# Editing a nanobody against a DUF982 protein

A glutamate on a short helix lies at the heart of this site, with more acidic side chains around it and a phenylalanine from the N-terminal loop nearby. It belongs to the target, a DUF982 domain-containing protein from Rhizobiaceae. The binder is a 122-residue nanobody.

Target sequence: MAPLFFDRAAYVRRTSSIEEIACLEEVFDFLDEWPEERRDLAYDTLHAACRKAANGSFPLEAIRRNFELFAKRAGLLVEIESVPRFGPRDRNRTVGN

Starting binder: EVQLVESGGGVVQPGGSLRLSCAASGFTSSDFSMYWYRQAAGIERELIASIYRGGIIDYVDSVKGRFTISRDNSENTMYLQMNSLRAEDTGLYYCAAFLSRRTVNAPRPMYWGQGTLVTVSS

Structure prediction before any mutation:
């Protein structure tokens, strides 16, 4: 139930931030923001796959991977296995985030 | 504060029609994906219709062609027009709204209404 969350998020670079794309709804939002003049076959293919995933006829895990390929092709993909945690460091915390 | 209030439920004969409303307050509706769910007795709540922020609409197969979801962003209200109602459509109907944030580690809350009862019986 609830929105269709991925087992792990994808990350994309913006001008001054990193965005977290964690669910099918956020892929739709990303695609809706995509410039109309850049909506090519790759865009149409991903968008159609998202529609199929929304009604359960395409694997959700494949959407995350296909989105990552789309973002990589556009030079936006952040290929970090984990995203750094923010906040002040505390000397009682474990090393390495 | 986000609040959702459903209305329009009632008793109707098979083949009849009902229109459900979901009045939203405390948010700009264009920032949310919105949904209709239903729950029959003894069954888990099921998604039946979606309207995404950009206006993309999807339905489960069992309601395609009979139900129509729509949204009036100026009134912050979502609708479900239900035609050709069947006994198996009987249940408690909920609206829901999902807030996407896309900020790393941000909460992504889901808001629910209290439900409106639809009974289809002869």
């Amino acid at each position: 139930m609830a929105p269709l969350f991925f087992d792990r998020a994808a990350y994309v670079r913006r001008t001054s931030s990193i965005e977290e794309i964690a669910c099918l709804e956020e892929v739709f939002d990303f695609l809706d923001e995509w410039p109309e003049e850049r909506r090519d076959l790759a865009y149409d293919t991903l968008h159609a796959a998202c529609r199929k995933a929304a009604n359960g006829s395409f694997p959700l895990e494949a959407i995350r991977r296909n989105f990552e390929l789309f973002a990589k092709r556009a030079g936006l993909l952040v290929e970090i296995e984990s995203v750094p945690r923010f906040g002040p460091r505390d000397r009682n915390r474990t090393v390495g985030n | 504060e986000v609040q959702l209030v459903e209305s329009g439920g009632g008793v109707v004969q098979p083949g009849g029609s009902l229109r459900l409303s979901c009045a939203a307050s405390g948010f700009t509706s264009s920032d949310f994906s919105m949904y209709w769910y239903r729950q029959a007795a003894g069954i888990e709540r099921e998604l039946i219709a979606s309207i995404y922020r950009g206006g993309i609409i999807d339905y489960v197969d069992s309601v395609k062609g009979r139900f129509t979801i729509s949204r009036d962003n100026s009134e912050n209200t979502m609708y479900l027009q239900m035609n050709s109602l069947r006994a198996e459509d009987t249940g408690l109907y909920y609206c829901a709204a999902f807030l996407s944030r896309r900020t790393v580690n941000a909460p992504r809350p889901m808001y629910w209404g209290q439900g409106t009862l639809v009974t289809v019986s002869s």

That glutamate is target E26. Numbering runs sequentially along each chain, without an antibody scheme. Every structure and binding effect here is computed, not measured. Each mutant is compared with the parent, the best design so far, which at first is the starting binder.

## Mutant 1

How does R101Y+T103Y+R108T affect binding?

Prediction: Binding suffers badly. In the parent, CDR3 residue R108 lies against target F5 and forms salt bridges with E20 and E26, while the other edited residues only graze the surface. The mutant cannot be placed reliably, plausibly because threonine lacks arginine's reach and charge. The parent stays.

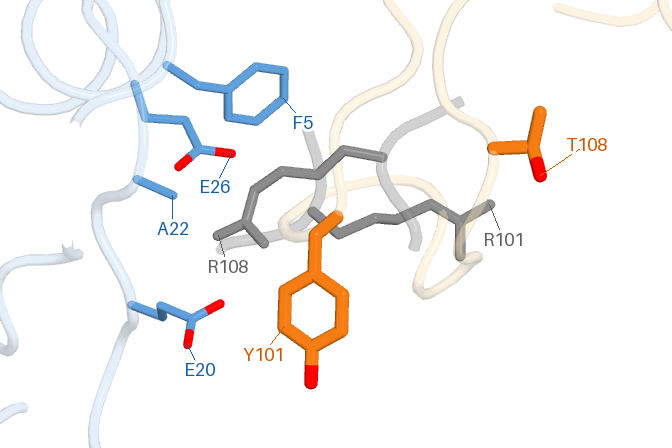
R108T and R101Y, overlaid on the parent's pose near target F5, E20 and E26, with old side chains gray, new ones orange and target residues blue. These views use one predicted model apiece and draw its polar contacts as dashes; the description keeps to bonds found in a majority of the models.

## Mutant 2

Does I57V+R108Y raise, lower or preserve binding?

Prediction: It lowers it sharply, and no dependable complex emerges. Binder I57 hydrogen-bonds to target R51 through its backbone, which valine could also do. The likelier cost is at binder position 108, where neutral tyrosine cannot form salt bridges. Neither edit is kept.

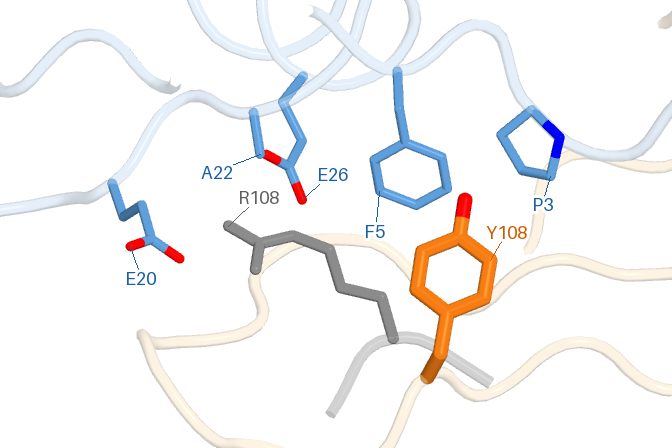
R108Y, overlaid on the parent's pose near target F5, E20 and E26.

## Mutant 3

Would S100R+R102H+R108H compromise the binder's hold?

Prediction: Yes, severely, leaving its placement uncertain. The parent's S100 hydrogen-bonds to target E26, and its R102 pairs with target E19 and E33. Histidine is shorter than arginine and mostly uncharged, so both histidines probably give up salt bridges, which the new arginine apparently cannot offset. The parent stays.

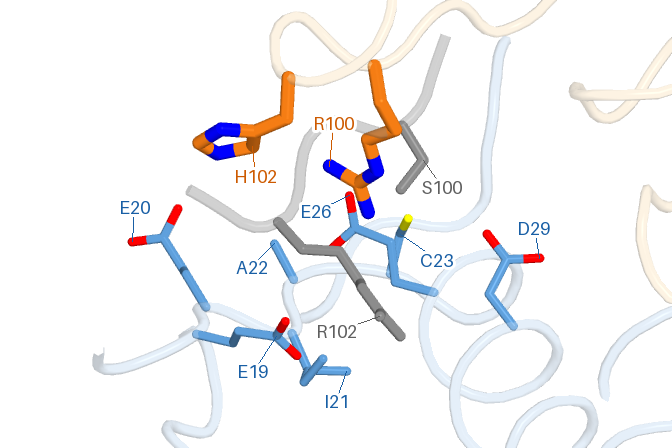
R102H and S100R, overlaid on the parent's pose near target E19, E20 and E26.

## Mutant 4

What effect does G54K+F98M have on binding?

Prediction: A strongly unfavourable one, with no trustworthy bound arrangement. Binder F98 nestles among target P3, F5, C23 and E25, a partly nonpolar patch that flexible methionine may fill less well. Replacing binder G54, beside target D32, could also strain CDR2. Both edits are dropped.

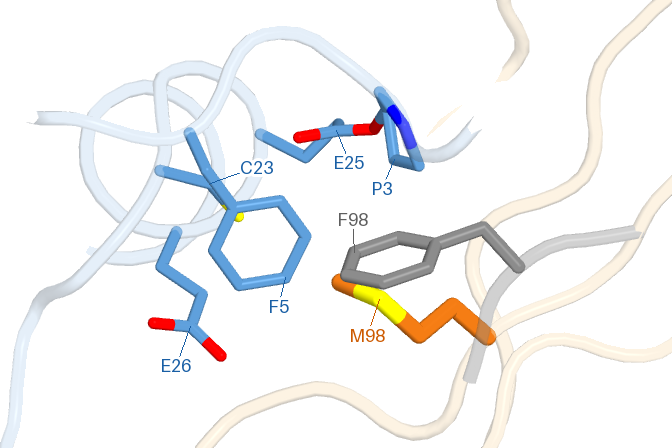
F98M beside target P3, F5, C23 and E25.

## Mutant 5

Does D58Y+Y59I+R102K raise, lower or preserve binding?

Prediction: It lowers it greatly, although binder K102 keeps the salt bridges to target E19 and E33. Binder position 58 switches from target N55 to R51, and binder I59 has no lasting contact. The nanobody shifts, and its framework Y37 loses a hydrogen bond to the target A2 backbone. No single cause stands out, and the parent stays.

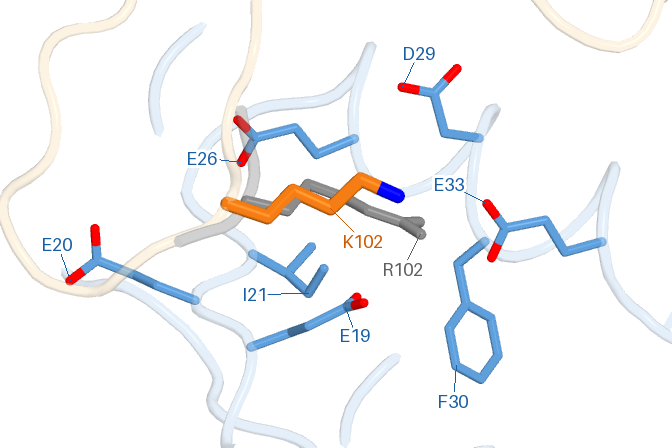
R102K beside target E19, E20, E26 and E33.

## Mutant 6

Would S33T+M110L compromise the binder's hold?

Prediction: Unlikely; the hold probably tightens. In CDR1, T33 rests against target E25, which serine only brushed, so the added methyl group may improve the fit. Binder L110 still meets target P3. Elsewhere, binder L47 reaches target A2, and binder R53 trades its salt bridge with target D29 for one with E33. This mutant becomes the parent.

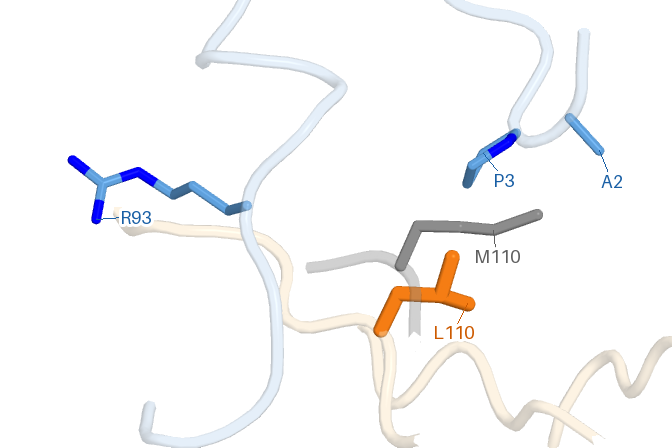
M110L beside target A2, P3 and R93.

## Mutant 7

How does T33V+S100T+P109S+L110F affect binding?

Prediction: Binding suffers. The hydrogen bond from binder position 100 moves from target E26 to D29, while the other edited positions gain no partners. Binder R101 gains a salt bridge to target E20, but binder R102 and N105 lose their backbone hydrogen bonds to it, suggesting that CDR3 sits less well. The parent stays.

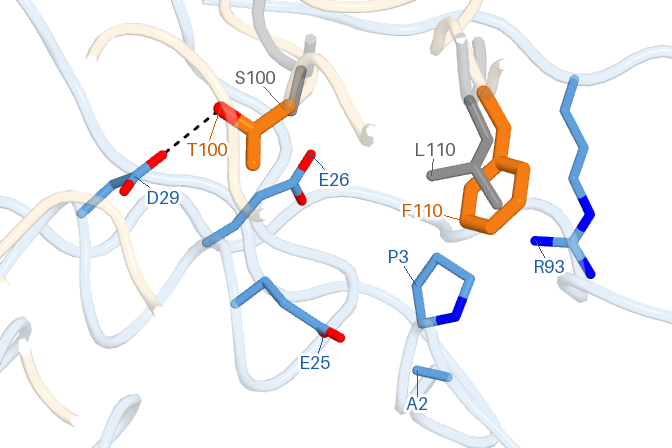
S100T and L110F beside target P3, E26 and D29.

## Mutant 8

Does I56T+N105V raise, lower or preserve binding?

Prediction: It lowers it steeply, and the complex is left unresolved. In CDR2, I56 leans on target F28, H47 and R51, a surface that smaller, polar threonine may cover poorly. Valine could also disturb the backbone hydrogen bond from binder position 105 to target E20. Neither edit is kept.

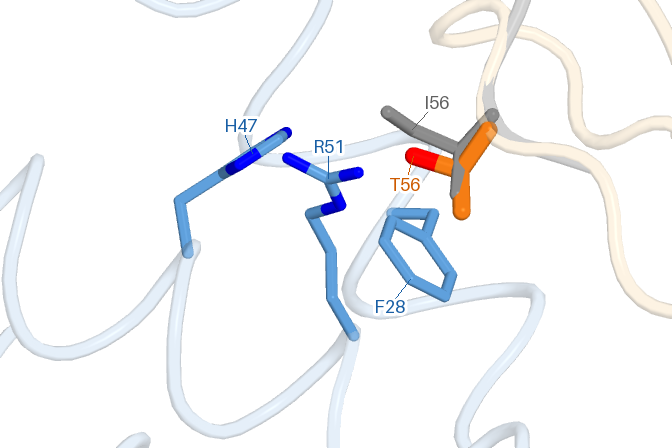
I56T, overlaid on the parent's pose near target F28, H47 and R51.

## Mutant 9

Would R53N+D58V+P109Y compromise the binder's hold?

Prediction: Unlikely; a firmer hold is expected. Binder N53 gives up salt bridges to target D32 and E33 but hydrogen-bonds to D29. Binder V58 touches target A54 and N55 as aspartate did, and shedding a negative charge may help against this acidic site. Binder Y109 only skims target R91. The edits share the credit and enter the parent.

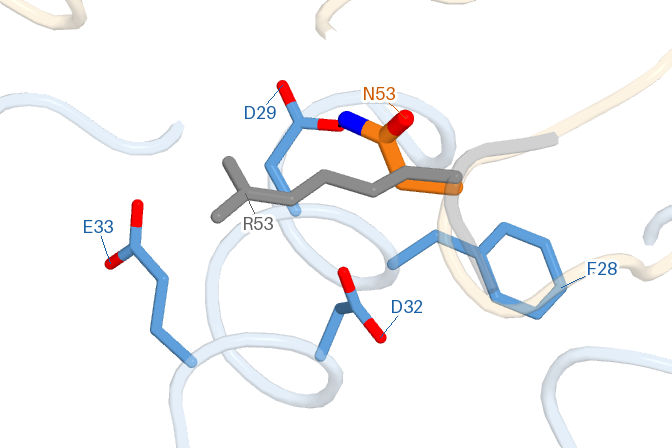
R53N beside target D29, D32 and E33.

## Mutant 10

What effect does Y35M+N105K have on binding?

Prediction: A strongly unfavourable one. In CDR1, Y35 touches target A2 and hydrogen-bonds to E25; methionine, with neither ring nor hydroxyl, does neither. Binder K105 finds target F86, but the nanobody shifts, and its Y37 and N53 lose their hydrogen bonds to the target. The tyrosine may therefore help set the orientation. The parent stays.

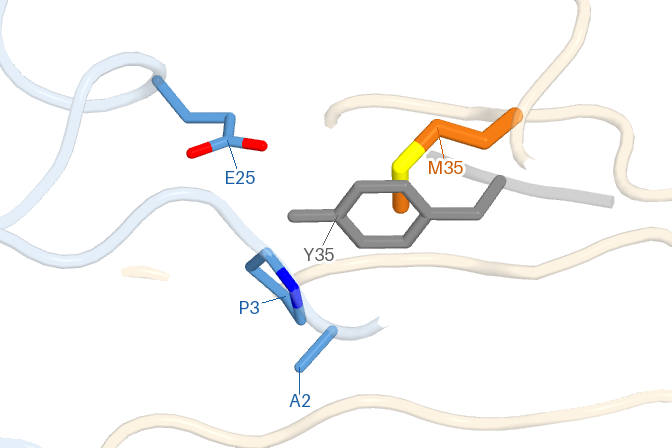
Y35M beside target A2, P3 and E25.

## Mutant 11

Does N53R+I56F+T103S+L110V raise, lower or preserve binding?

Prediction: It raises it. Binder R53 regains salt bridges to target D32 and E33, and binder F56 sets an aromatic ring against target F28 and R51. Binder V110 meets target P3 more fully than leucine did, while binder S103 remains peripheral. Charge pairing and closer packing may both contribute. This mutant becomes the parent.

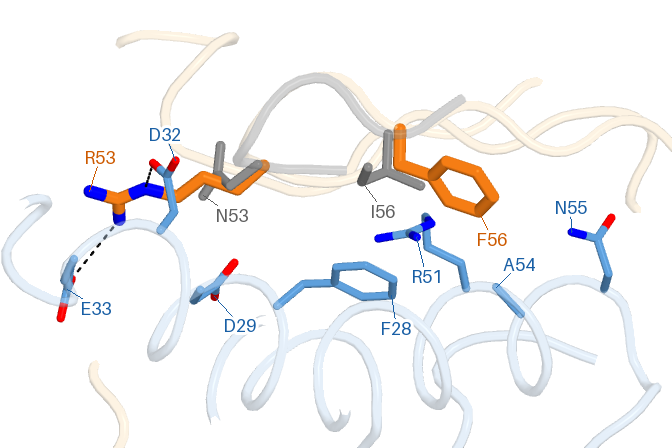
N53R and I56F beside target F28, D32, E33 and R51.

## Mutant 12

Would T33V+Y52F+G54R+Y111S compromise the binder's hold?

Prediction: Yes, probably. Binder F52 keeps target E25 and F28 but loses A54. Binder R54 reaches target D32 yet also nears target R39, where like charges may repel. The nanobody shifts, although its V33 still meets target E25 and its position 111 remains out of contact. The parent stays.

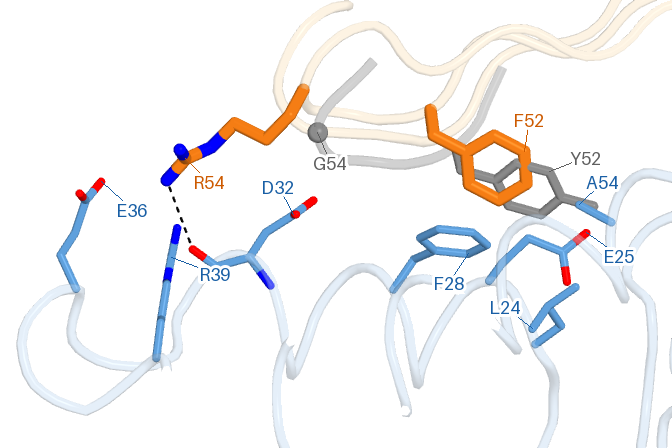
Y52F and G54R beside target E25, F28, D32 and R39.

## Mutant 13

How does Y52F+F98V+R108S+Y111T affect binding?

Prediction: Binding suffers heavily. Binder V98 retains target E25 but no longer reaches P3, F5, C23 or E26. Binder S108 hydrogen-bonds to target E26, but the arginine's salt bridges are gone. In the shifted complex, binder F52 also loses target E25. Shrinking the central CDR3 side chains probably costs most. The parent stays.

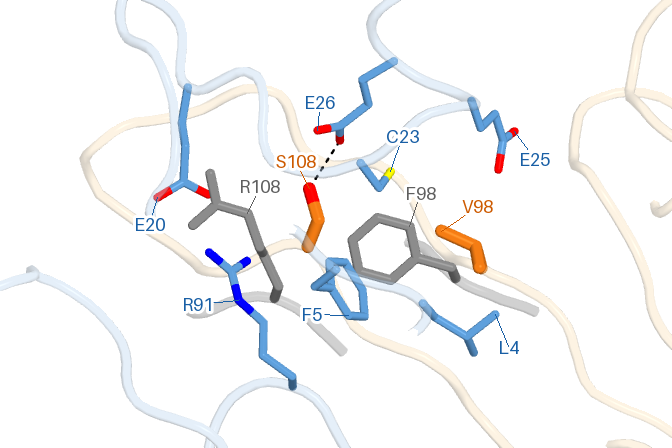
R108S and F98V beside target F5, E20, E25 and E26.

## Mutant 14

Does T33S+V58I+F98I raise, lower or preserve binding?

Prediction: It lowers it. Binder I98 holds target P3, F5 and E25 but loses C23 and E26, suggesting that isoleucine only partly replaces the ring. Binder S33 keeps target E25, and binder I58 adds target R51, but the nanobody moves and its R53 parts from target D32. The edits are dropped.

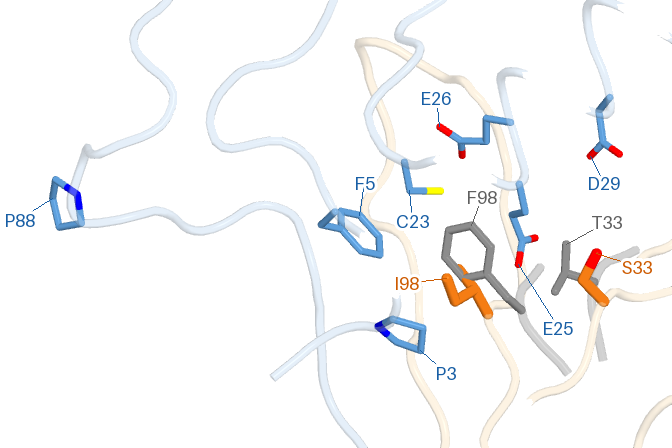
F98I and T33S beside target P3, F5, C23 and E25.

## Mutant 15

Would Y35R+Y111T compromise the binder's hold?

Prediction: Yes, severely, with no reliable placement. Binder Y111 has no lasting target contact, so suspicion falls on Y35R. Arginine could in principle pair with target E25, but it may fit poorly where tyrosine lies against target A2. The parent stays.

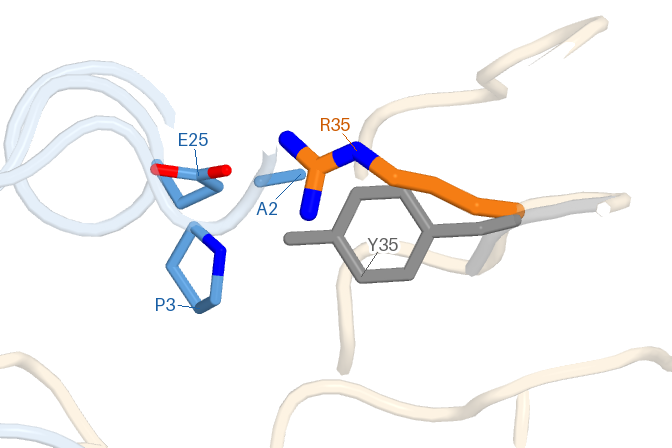
Y35R, overlaid on the parent's pose near target A2, P3 and E25.

## Mutant 16

What effect does F56I+V104I+Y109S have on binding?

Prediction: A strongly unfavourable one, which the local contacts do not explain. Binder I56 keeps target F28 and R51 and adds H47, binder I104 adds target I18 to Y11, and binder position 109 stays clear. The complex does shift, breaking the salt bridge from binder R53 to target D32, which may contribute. The parent stays.

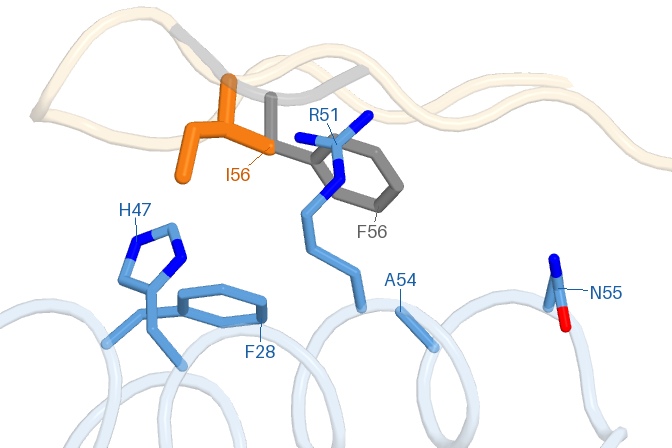
F56I beside target F28, H47 and R51.

## Mutant 17

Does Y35A+N105H+R108Y+Y109A raise, lower or preserve binding?

Prediction: It lowers it drastically, and no credible complex forms. The parent's N105 and Y109 make no persistent contact. The likelier losses are binder Y35's hydrogen bond to target E25 and binder R108's salt bridges to target E20 and E26. No edit is kept.

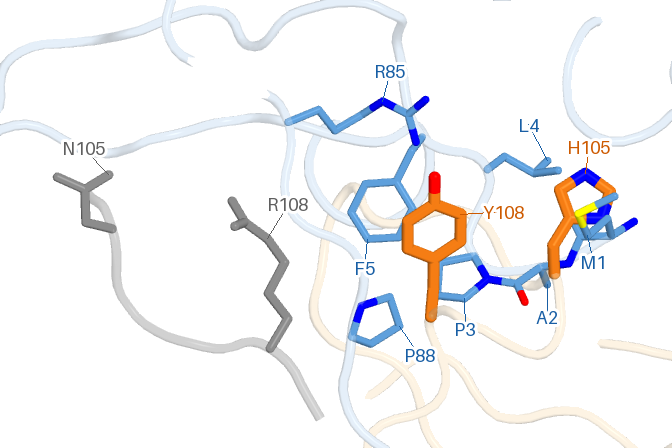
R108Y and N105H, overlaid on the parent's pose near target P3, F5 and R85.

## Mutant 18

Would F98H+R108F+Y109W+V110R compromise the binder's hold?

Prediction: Yes, badly, leaving the binding geometry uncertain. Polar histidine and charged arginine replace the nonpolar side chains against target P3, while phenylalanine replaces the arginine serving target E20 and E26. The chemistry seems mismatched in both places. The parent stays.

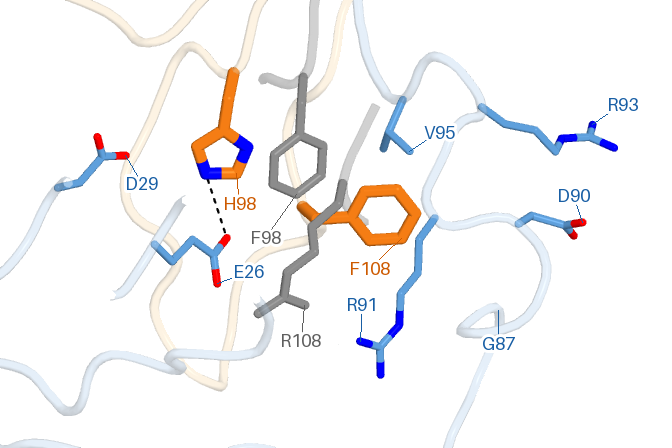
R108F and F98H beside target E26, D29 and R91.

## Which design comes out best?

Mutant 11 does, with a confidently modelled interface and far better predicted binding than the start. It carries S33T+I56F+D58V+T103S+P109Y+M110V, accumulated through mutants 6, 9 and 11.

Final binder: EVQLVESGGGVVQPGGSLRLSCAASGFTSSDFTMYWYRQAAGIERELIASIYRGGFIVYVDSVKGRFTISRDNSENTMYLQMNSLRAEDTGLYYCAAFLSRRSVNAPRYVYWGQGTLVTVSS

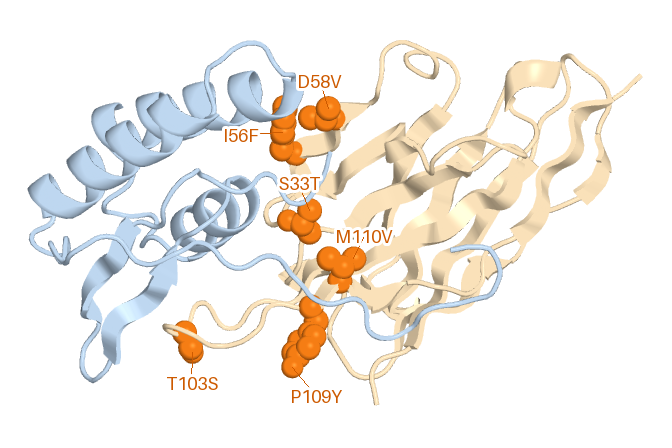
The final complex, with the target pale blue, the binder pale orange and side chains that differ from the start as orange spheres.

## What does this target want from a binder?

The predictions favour long, positive side chains facing the acidic surface: binder R108 for target E20 and E26, and binder R102 for target E19 and E33. Binder R53 pairs with target D32 and E33, though asparagine there also appears in an improved design. Hydroxyls on binder Y35 and S100 supply hydrogen bonds to target E25 and E26, respectively.

They also favour aromatic rings on the less polar patches: binder F98 against target P3, F5 and C23, and binder Y52 and F56 around target F28. Compact side chains complete the fit, with binder T33 at target E25, binder V58 at target A54 and N55, and binder V110 at target P3.

Every mutant that replaces binder Y35, F98, R102 or R108 is predicted to bind less well. Extra positive charge is no general remedy, since mutants adding it at binder positions 35, 54, 100, 105 or 110 all lose ground. Because edits always come in groups, these preferences remain inferences, but the predictions favour leaving that core intact and adjusting the packing around it.